# Fitting a two-helix minibinder to an insect protein

A phenylalanine projects from a helix near the start of the target, a gamma-glutamylcyclotransferase family protein from Neoptera. In the starting design, both helices of a 74-residue minibinder closed around its ring.

The target: MSVRYYFFSFRNMSHKVFVYGTLKRNEPNHHWLTDPNNGVGKFIAEGTTKNKYPLIIATKYNIPFLLFSPGNGHYIKGEVYEVDDLMLSKLDILEDHPDFYIREIDDILVKKENETQTLKCWVYFIKNFKPDLLQRRSMDNYSSHGNHGLPYMERSKRDPTYNHKAELTE

The starting binder: QEEELEEEAEEFVRLLKEFKAFSKRLLAAMKQGAGDPDFFDNPEYRADLEEYRKMYAYLSEMYEELEKKQEELQ

Here is the predicted structure of the unmutated complex.
């Protein structure tokens, strides 16, 4: 009778999130997604954005940022995770959403069981950014160990008195 | 068989309502503690999270079993 409603209600307590930077496997912040103290996180698949976006490395801390400038840059490679409400809240805290990153539902192409599927995933974007950032070199696949010469600085090593976010936003 | 499915579904609904209320309180606590780097090491938070995980796992198992049984009745 109303069991279908409650099945739907339970499924809505999980979300798909696409990550393209330091949260990926073998990247410095991946532990946020695997730490059971943060909630539930399950790797689903590797994926690629259906739209083009500029993925850049910015600030003196060499942080990867995905700029909300659709049609510019590259199809972005990353990973899809299924997360619960607690993990999504922890990611929002990590990304300082909505004051810095804004997450949007976007189309992610994944290969599953030899078929390409489109998944609706949360993606964290910088929407309010200085226009000159569009002149930066962009990439399709981030690695903290990549050949860009811009080594990522972990949060524990940063100057807490320096507002690096002011380097990006207007 | 159908009576057992109905009873299991009613139990799922009861537990889901309790879980949703618990999850809402835990989420609110997490948001209020977000500015405190020591919050996530708090033993009371960790205990609540462990209970949350147990409830989530149990509901997930019930969900899968009920969905499977419901498909078999089609």
């Amino acid at each position: 009778m109303s069991v279908r409603y409650y099945f739907f209600s339970f499924r809505n307590m999980s979300h798909k999130v696409f990550v393209y930077g330091t949260l990926k496997r073998n990247e410095p912040n991946h532990h946020w997604l695997t730490d059971p103290n943060n909630g539930v996180g399950k790797f689903i698949a590797e994926g690629t954005t259906k739209n083009k976006y500029p993925l850049i490395i910015a600030t003196k801390y060499n942080i990867p940022f995905l700029l909300f400038s659709p049609g510019n840059g590259h199809y972005i490679k990353g990973e899809v995770y299924e997360v619960d409400d607690l993990m999504l809240s922890k990611l929002d805290i990590l990304e300082d959403h909505p004051d810095f990153y804004i997450r949007e539902i976007d189309d992610i192409l994944v290969k599953k069981e030899n078929e390409t599927q489109t998944l609706k995933c949360w993606v964290y974007f910088i929407k309010n950014f200085k226009p000159d950032l569009l002149q930066r070199r962009s990439m399709d696949n981030y690695s903290s160990h990549g050949n860009h010469g811009l080594p990522y600085m972990e949060r524990s090593k940063r100057d807490p008195t320096y507002n690096h976010k002011a380097e990006l936003t207007e | 068989q159908e009576e057992e499915l109905e009873e299991e579904a009613e139990e799922f609904v009861r537990l889901l309502k309790e879980f949703k209320a618990f999850s809402k309180r835990l989420l609110a606590a997490m948001k209020q503690g977000a500015g405190d780097p020591d919050f996530f090491d708090n033993p009371e938070y960790r205990a609540d999270l462990e209970e949350y995980r147990k409830m989530y796992a149990y509901l997930s198992e019930m969900y899968e079993e009920l969905e499977k049984k419901q498909e078999e009745l089609q």

That phenylalanine, target F10, formed an aromatic patch with target Y6 and F7. Further along, the binder covered target L86, K90 and I93, and reached an edge at target P36 and N37.

Nothing was measured in a lab: every structure and outcome here was computed. Each variant was made from, and compared with, the best design so far, called the incumbent. Residues belong to the binder unless marked as the target's.

## Along the first helix

For this binder, L16H was predicted to hinder binding. The leucine had rested against target Y6 and F10, whereas histidine met target S9 and M13, and nearby F12 lost its hold on target Y6 and F7. A polar ring probably suited this greasy patch poorly.

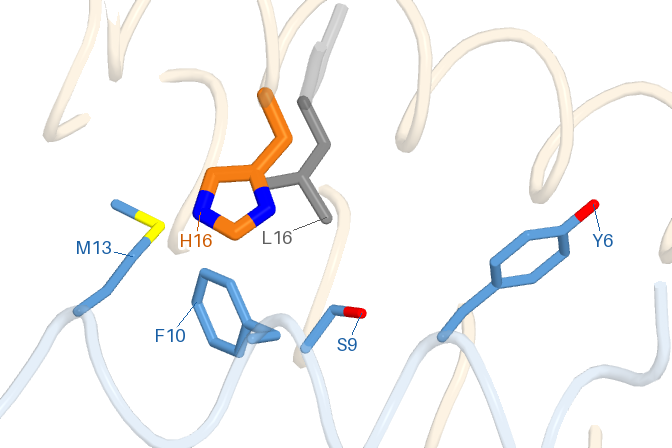
L16H beside target Y6, S9, F10 and M13, with the old side chain in gray, the new one in orange and target residues in blue. Only one of the repeated predictions is pictured each time, with dashes for its possible hydrogen bonds; the text follows the consensus of the predictions, so the two can differ.

With K31Q, the modelled complex formed about as readily as before. Lysine and glutamine both merely grazed target S89, so the charge seemed to matter little. The starting design remained the incumbent.

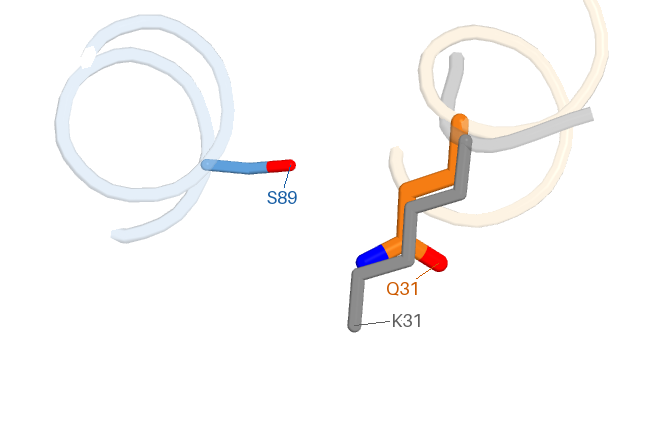
K31Q next to target S89.

Here's what F12W did to this binder: it raised predicted affinity. Tryptophan lay against target Y6, F7 and F10 just as phenylalanine had, and its broader ring may have covered them more fully. Elsewhere, K17 gained a hydrogen bond to target Y6, S60 met target F10, and M30 reached target N38. The change was carried forward.

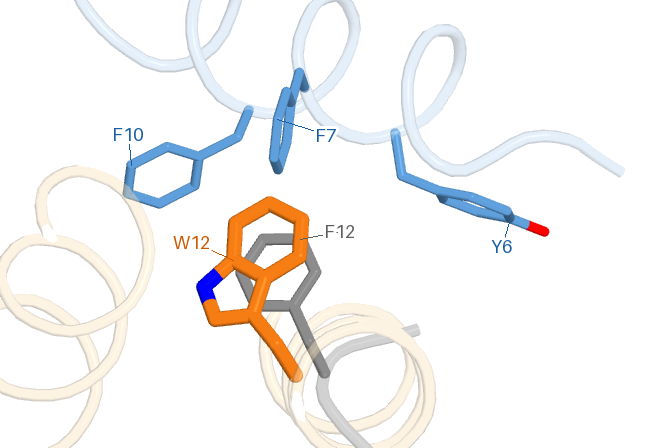
F12W among target Y6, F7 and F10.

After F19A, the incumbent was about matched as a predicted binder. Alanine gave up most of the phenylalanine's contact with target M13, and W12 slipped off target F7 and F10. New contacts from L5, E6 and A9 to target S2 and V3 may have compensated. F19 stayed.

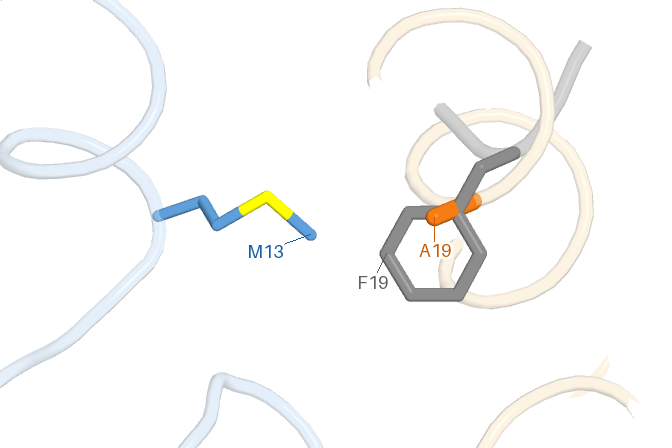
F19A beside target M13.

The variant combining W12F and A34G was expected to bind less tightly than the incumbent. The smaller ring kept target Y6 and F10 but lost F7, while glycine gave up a faint touch on target I93. Undoing the earlier tryptophan gain plausibly contributed, though glycine can also loosen a helix. Neither change was kept.

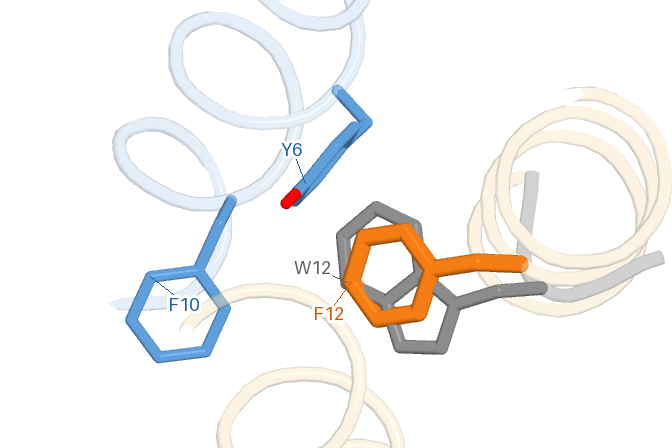
W12F with target Y6 and F10, the old binder laid onto the new pose.

## Around target P36, N37 and M13

When R53W was made in the second helix, predicted binding went down sharply. Arginine had leaned on target P36 and hydrogen-bonded to its backbone; with tryptophan, the binder could not be placed reliably. A rigid, bulky ring probably could not replace that flexible polar reach, and R53 stayed.

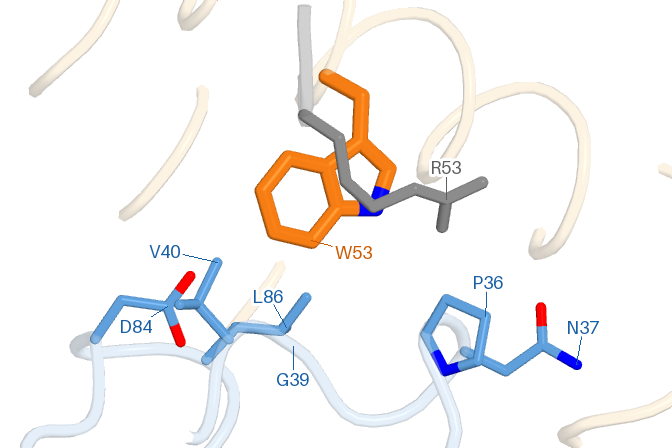
R53W near target P36, N37, G39, V40, D84 and L86.

Y45T, also in the second helix, was predicted to help binding. Tyrosine had only brushed target N37, and threonine made no lasting contact. The differences lay elsewhere: L49 moved from target N37 to L86, M30 left target N38 and reached I93, and L27 met target D85, although Y52 lost its hydrogen bond to target D84. Removing the ring may have let the binder settle differently. This variant became the incumbent.

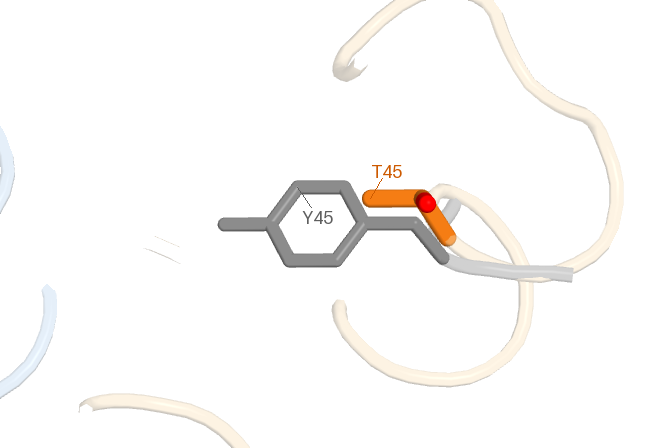
Y45T, the old binder laid onto the new pose, with no target residue close enough to draw.

Upon S23A, in the first helix, the modelled complex formed far less readily. Serine had scarcely reached target M13, and alanine had no stable partner. Contacts shifted further away, with M30 leaving target I93 and L49 leaving target L86, but the small local difference did not explain so large a drop. The serine stayed.

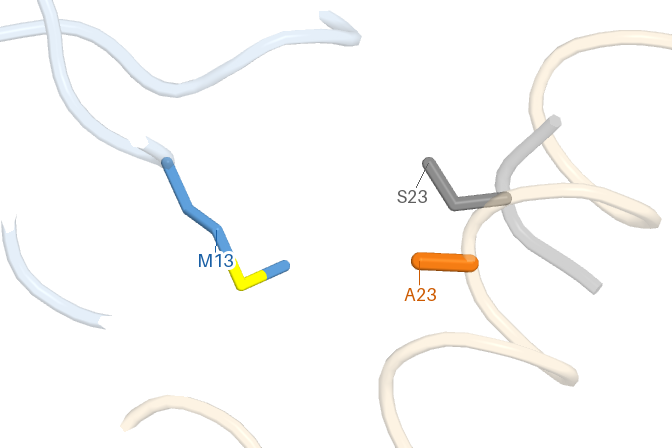
S23A beside target M13.

As for T45H, it lowered predicted affinity greatly. Neither threonine nor histidine held on to the target. Although R46 gained a hydrogen bond to target N37, distant L16 and K17 came off target Y6, and K20 lost its bond to target S9. Position 45 seemed to influence the pose indirectly, and threonine was retained.

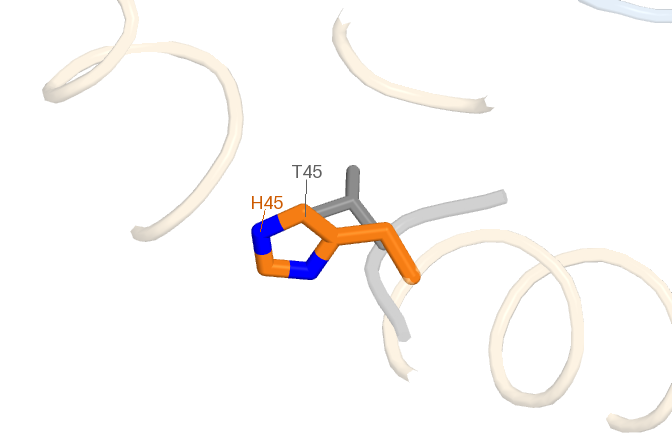
T45H, with no target residue near enough to be shown.

## The aromatic patch and target L86

Once V13I and L49M went in together, the incumbent was outperformed in predicted binding. In the first helix, isoleucine kept valine's contact with target Y6 and extended to target V3, which A9 no longer touched. In the second, methionine took over leucine's place against target L86. Longer hydrophobic side chains may have fitted these surfaces better, but neither change was tested alone. Both were carried forward.

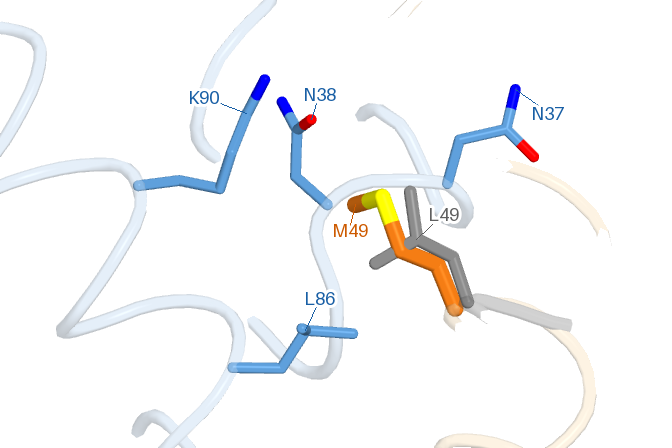
L49M among target N37, N38, L86 and K90.

Taken alone, Y63L was expected to bind far less tightly than the incumbent. This second-helix tyrosine had spanned target F7, F10 and R11, and hydrogen-bonded to that arginine. The leucine variant had no dependable bound pose, perhaps because it lacked both the ring and the hydroxyl. Y63 stayed.

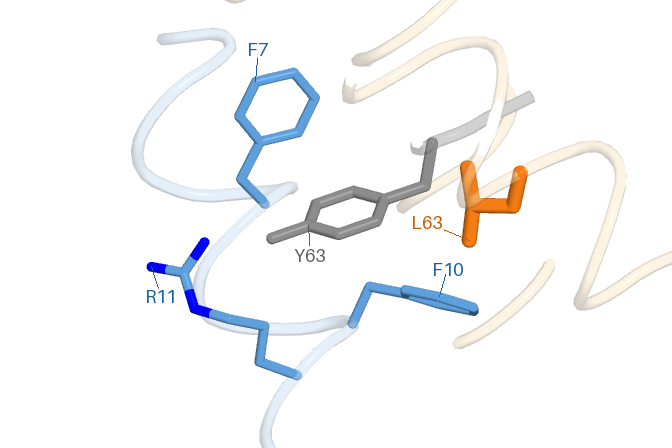
Y63L with target F7, F10 and R11, the variant laid onto the earlier design's pose.

With L16F, predicted binding stayed roughly put. Phenylalanine preserved leucine's contacts with target Y6 and F10 and added target S9 and M13, while K20 lost its contact with that methionine. Set beside the histidine result, this suggested that hydrophobicity mattered more here than extra reach. The incumbent kept its leucine.

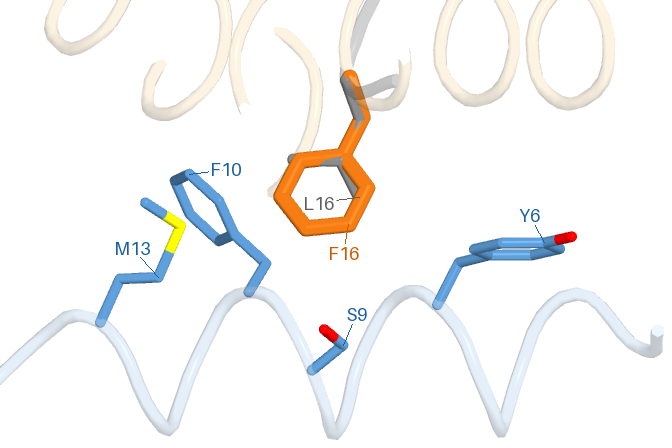
L16F among target Y6, S9, F10 and M13.

## The connecting loop and its flanking helices

The pairing of F40W and K54A was predicted to hinder binding. In the loop, tryptophan lay on target K90 and I93 as phenylalanine had. In the second helix, neither lysine nor alanine at 54 engaged the target. The contacts did not explain the loss, and the pair was dropped.

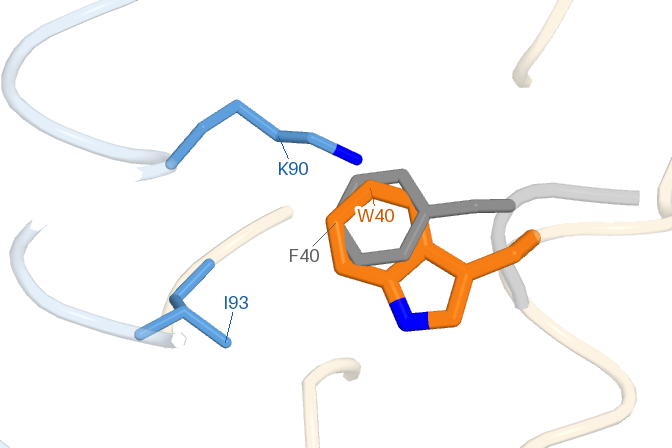
F40W against target K90 and I93.

When S23A was tried again, now alongside I13 and M49, the modelled complex formed about as readily as the incumbent's. Both serine and alanine skimmed target M13. The change was not adopted, but it showed that a substitution can be costly in one design and tolerated in a close relative.

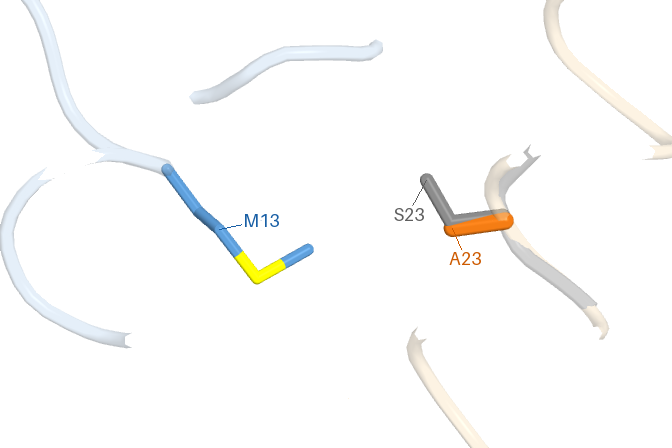
S23A next to target M13.

Here's what F40W and S60K did together: they lowered predicted affinity. The loop ring still met target K90 and I93, and lysine, like serine, touched target F10. However, K17 lost its hydrogen bond to target Y6, and R53 left target N37. Either the larger ring or a charge beside the aromatic patch could have been responsible. Neither was kept.

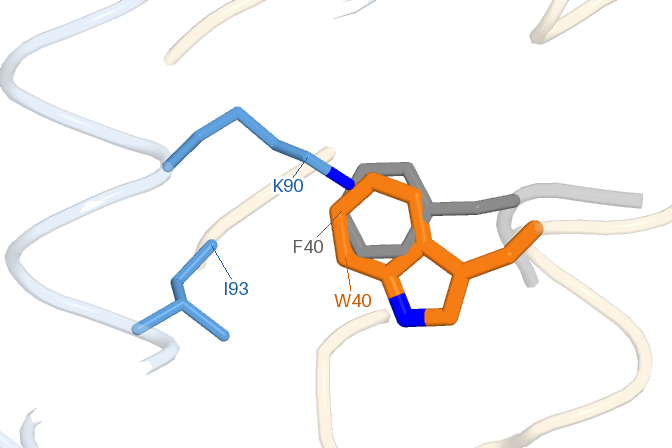
F40W beside target K90 and I93.

## The first helix's hydrophobic face

Against L26Y, the incumbent remained by far the better predicted binder. Leucine had sat at the fringe of target L86, whereas tyrosine just reached target P36. L27, M30 and A34 lost their respective contacts with target D85, K90 and I93, suggesting that the bulky ring disturbed this whole stretch.

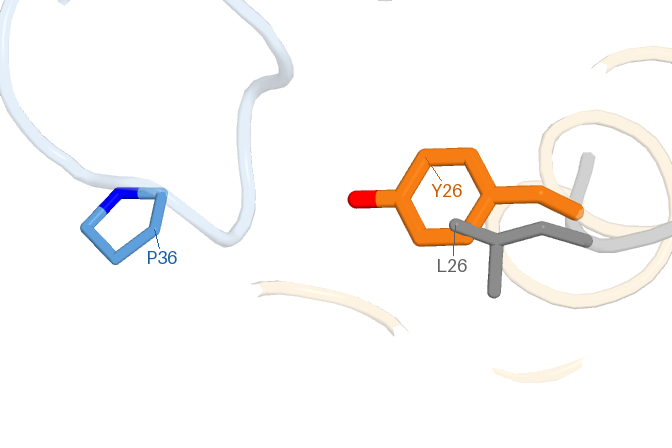
L26Y near target P36, the old binder laid onto the new pose.

On its own, W12I was expected to bind much less tightly than the incumbent. Tryptophan had bridged target Y6, F7 and F10, but isoleucine reached only the tyrosine. L16 also left target F10, and K17 lost its bond to target Y6. A compact, branched side chain apparently could not stand in for the broad ring, so W12 stayed.

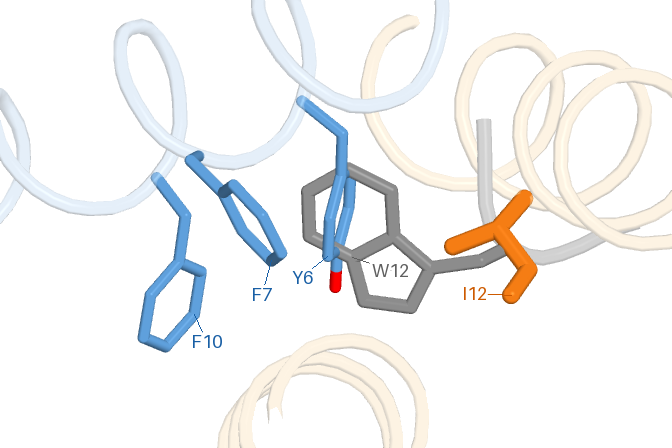
W12I among target Y6, F7 and F10.

When L16F and L26I were made together, predicted binding went down. Phenylalanine again added target S9 and M13, and isoleucine sat more firmly on target L86 than leucine had. Yet L27 left target D85, and F40 left target I93. Since L16F alone had been neutral, the cost probably came from L26I or the combination. The pair was discarded.

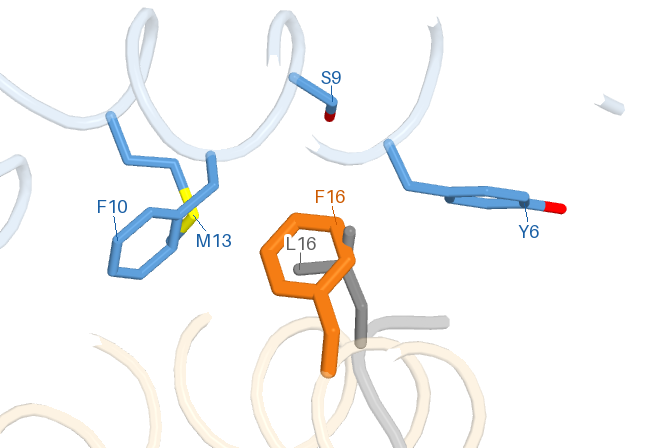
L16F with target Y6, S9, F10 and M13.

## The whole interface

The best design carried F12W, V13I, Y45T and L49M. It was predicted to bind far better than the start, with a confidently modelled interface.

Its sequence: QEEELEEEAEEWIRLLKEFKAFSKRLLAAMKQGAGDPDFFDNPETRADMEEYRKMYAYLSEMYEELEKKQEELQ

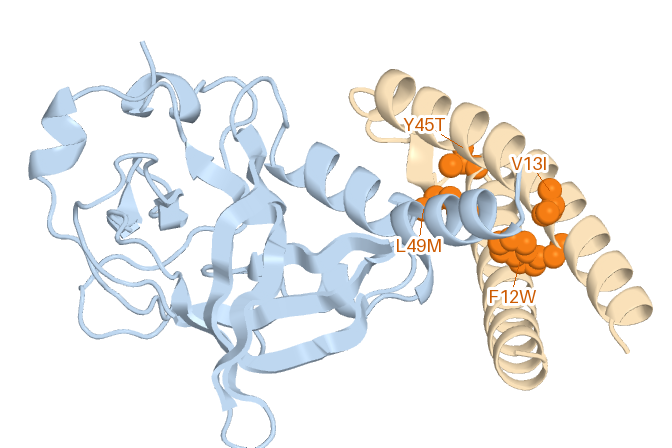
The final complex, with the target in pale blue, the binder in pale orange and side chains that differ from the start as orange spheres.

The predictions favored broad aromatic cover for target Y6, F7 and F10: tryptophan at 12, and tyrosine at 63 with its hydrogen bond to target R11. Leucine or phenylalanine suited position 16. Y56, L59 and S60 completed the surroundings of target F10, while K17 and K20 supplied hydrogen bonds to target Y6 and S9.

Around target L86, K90 and I93, the favored design offered the largely hydrophobic M30, A34, F40, M49 and Y52, with M49 supported only as a pair with I13. The predictions also preferred arginine at 53, reaching the backbone of target P36, and two residues with little direct contact: threonine at 45 and leucine at 26. Serine was the safer choice at 23.

They argued against removing the ring at 12 or 63, histidine at 16 or 45, tyrosine at 26 and tryptophan at 53. Tryptophan at 40 appeared only in losing pairs, so it remained suspect, though never tested alone.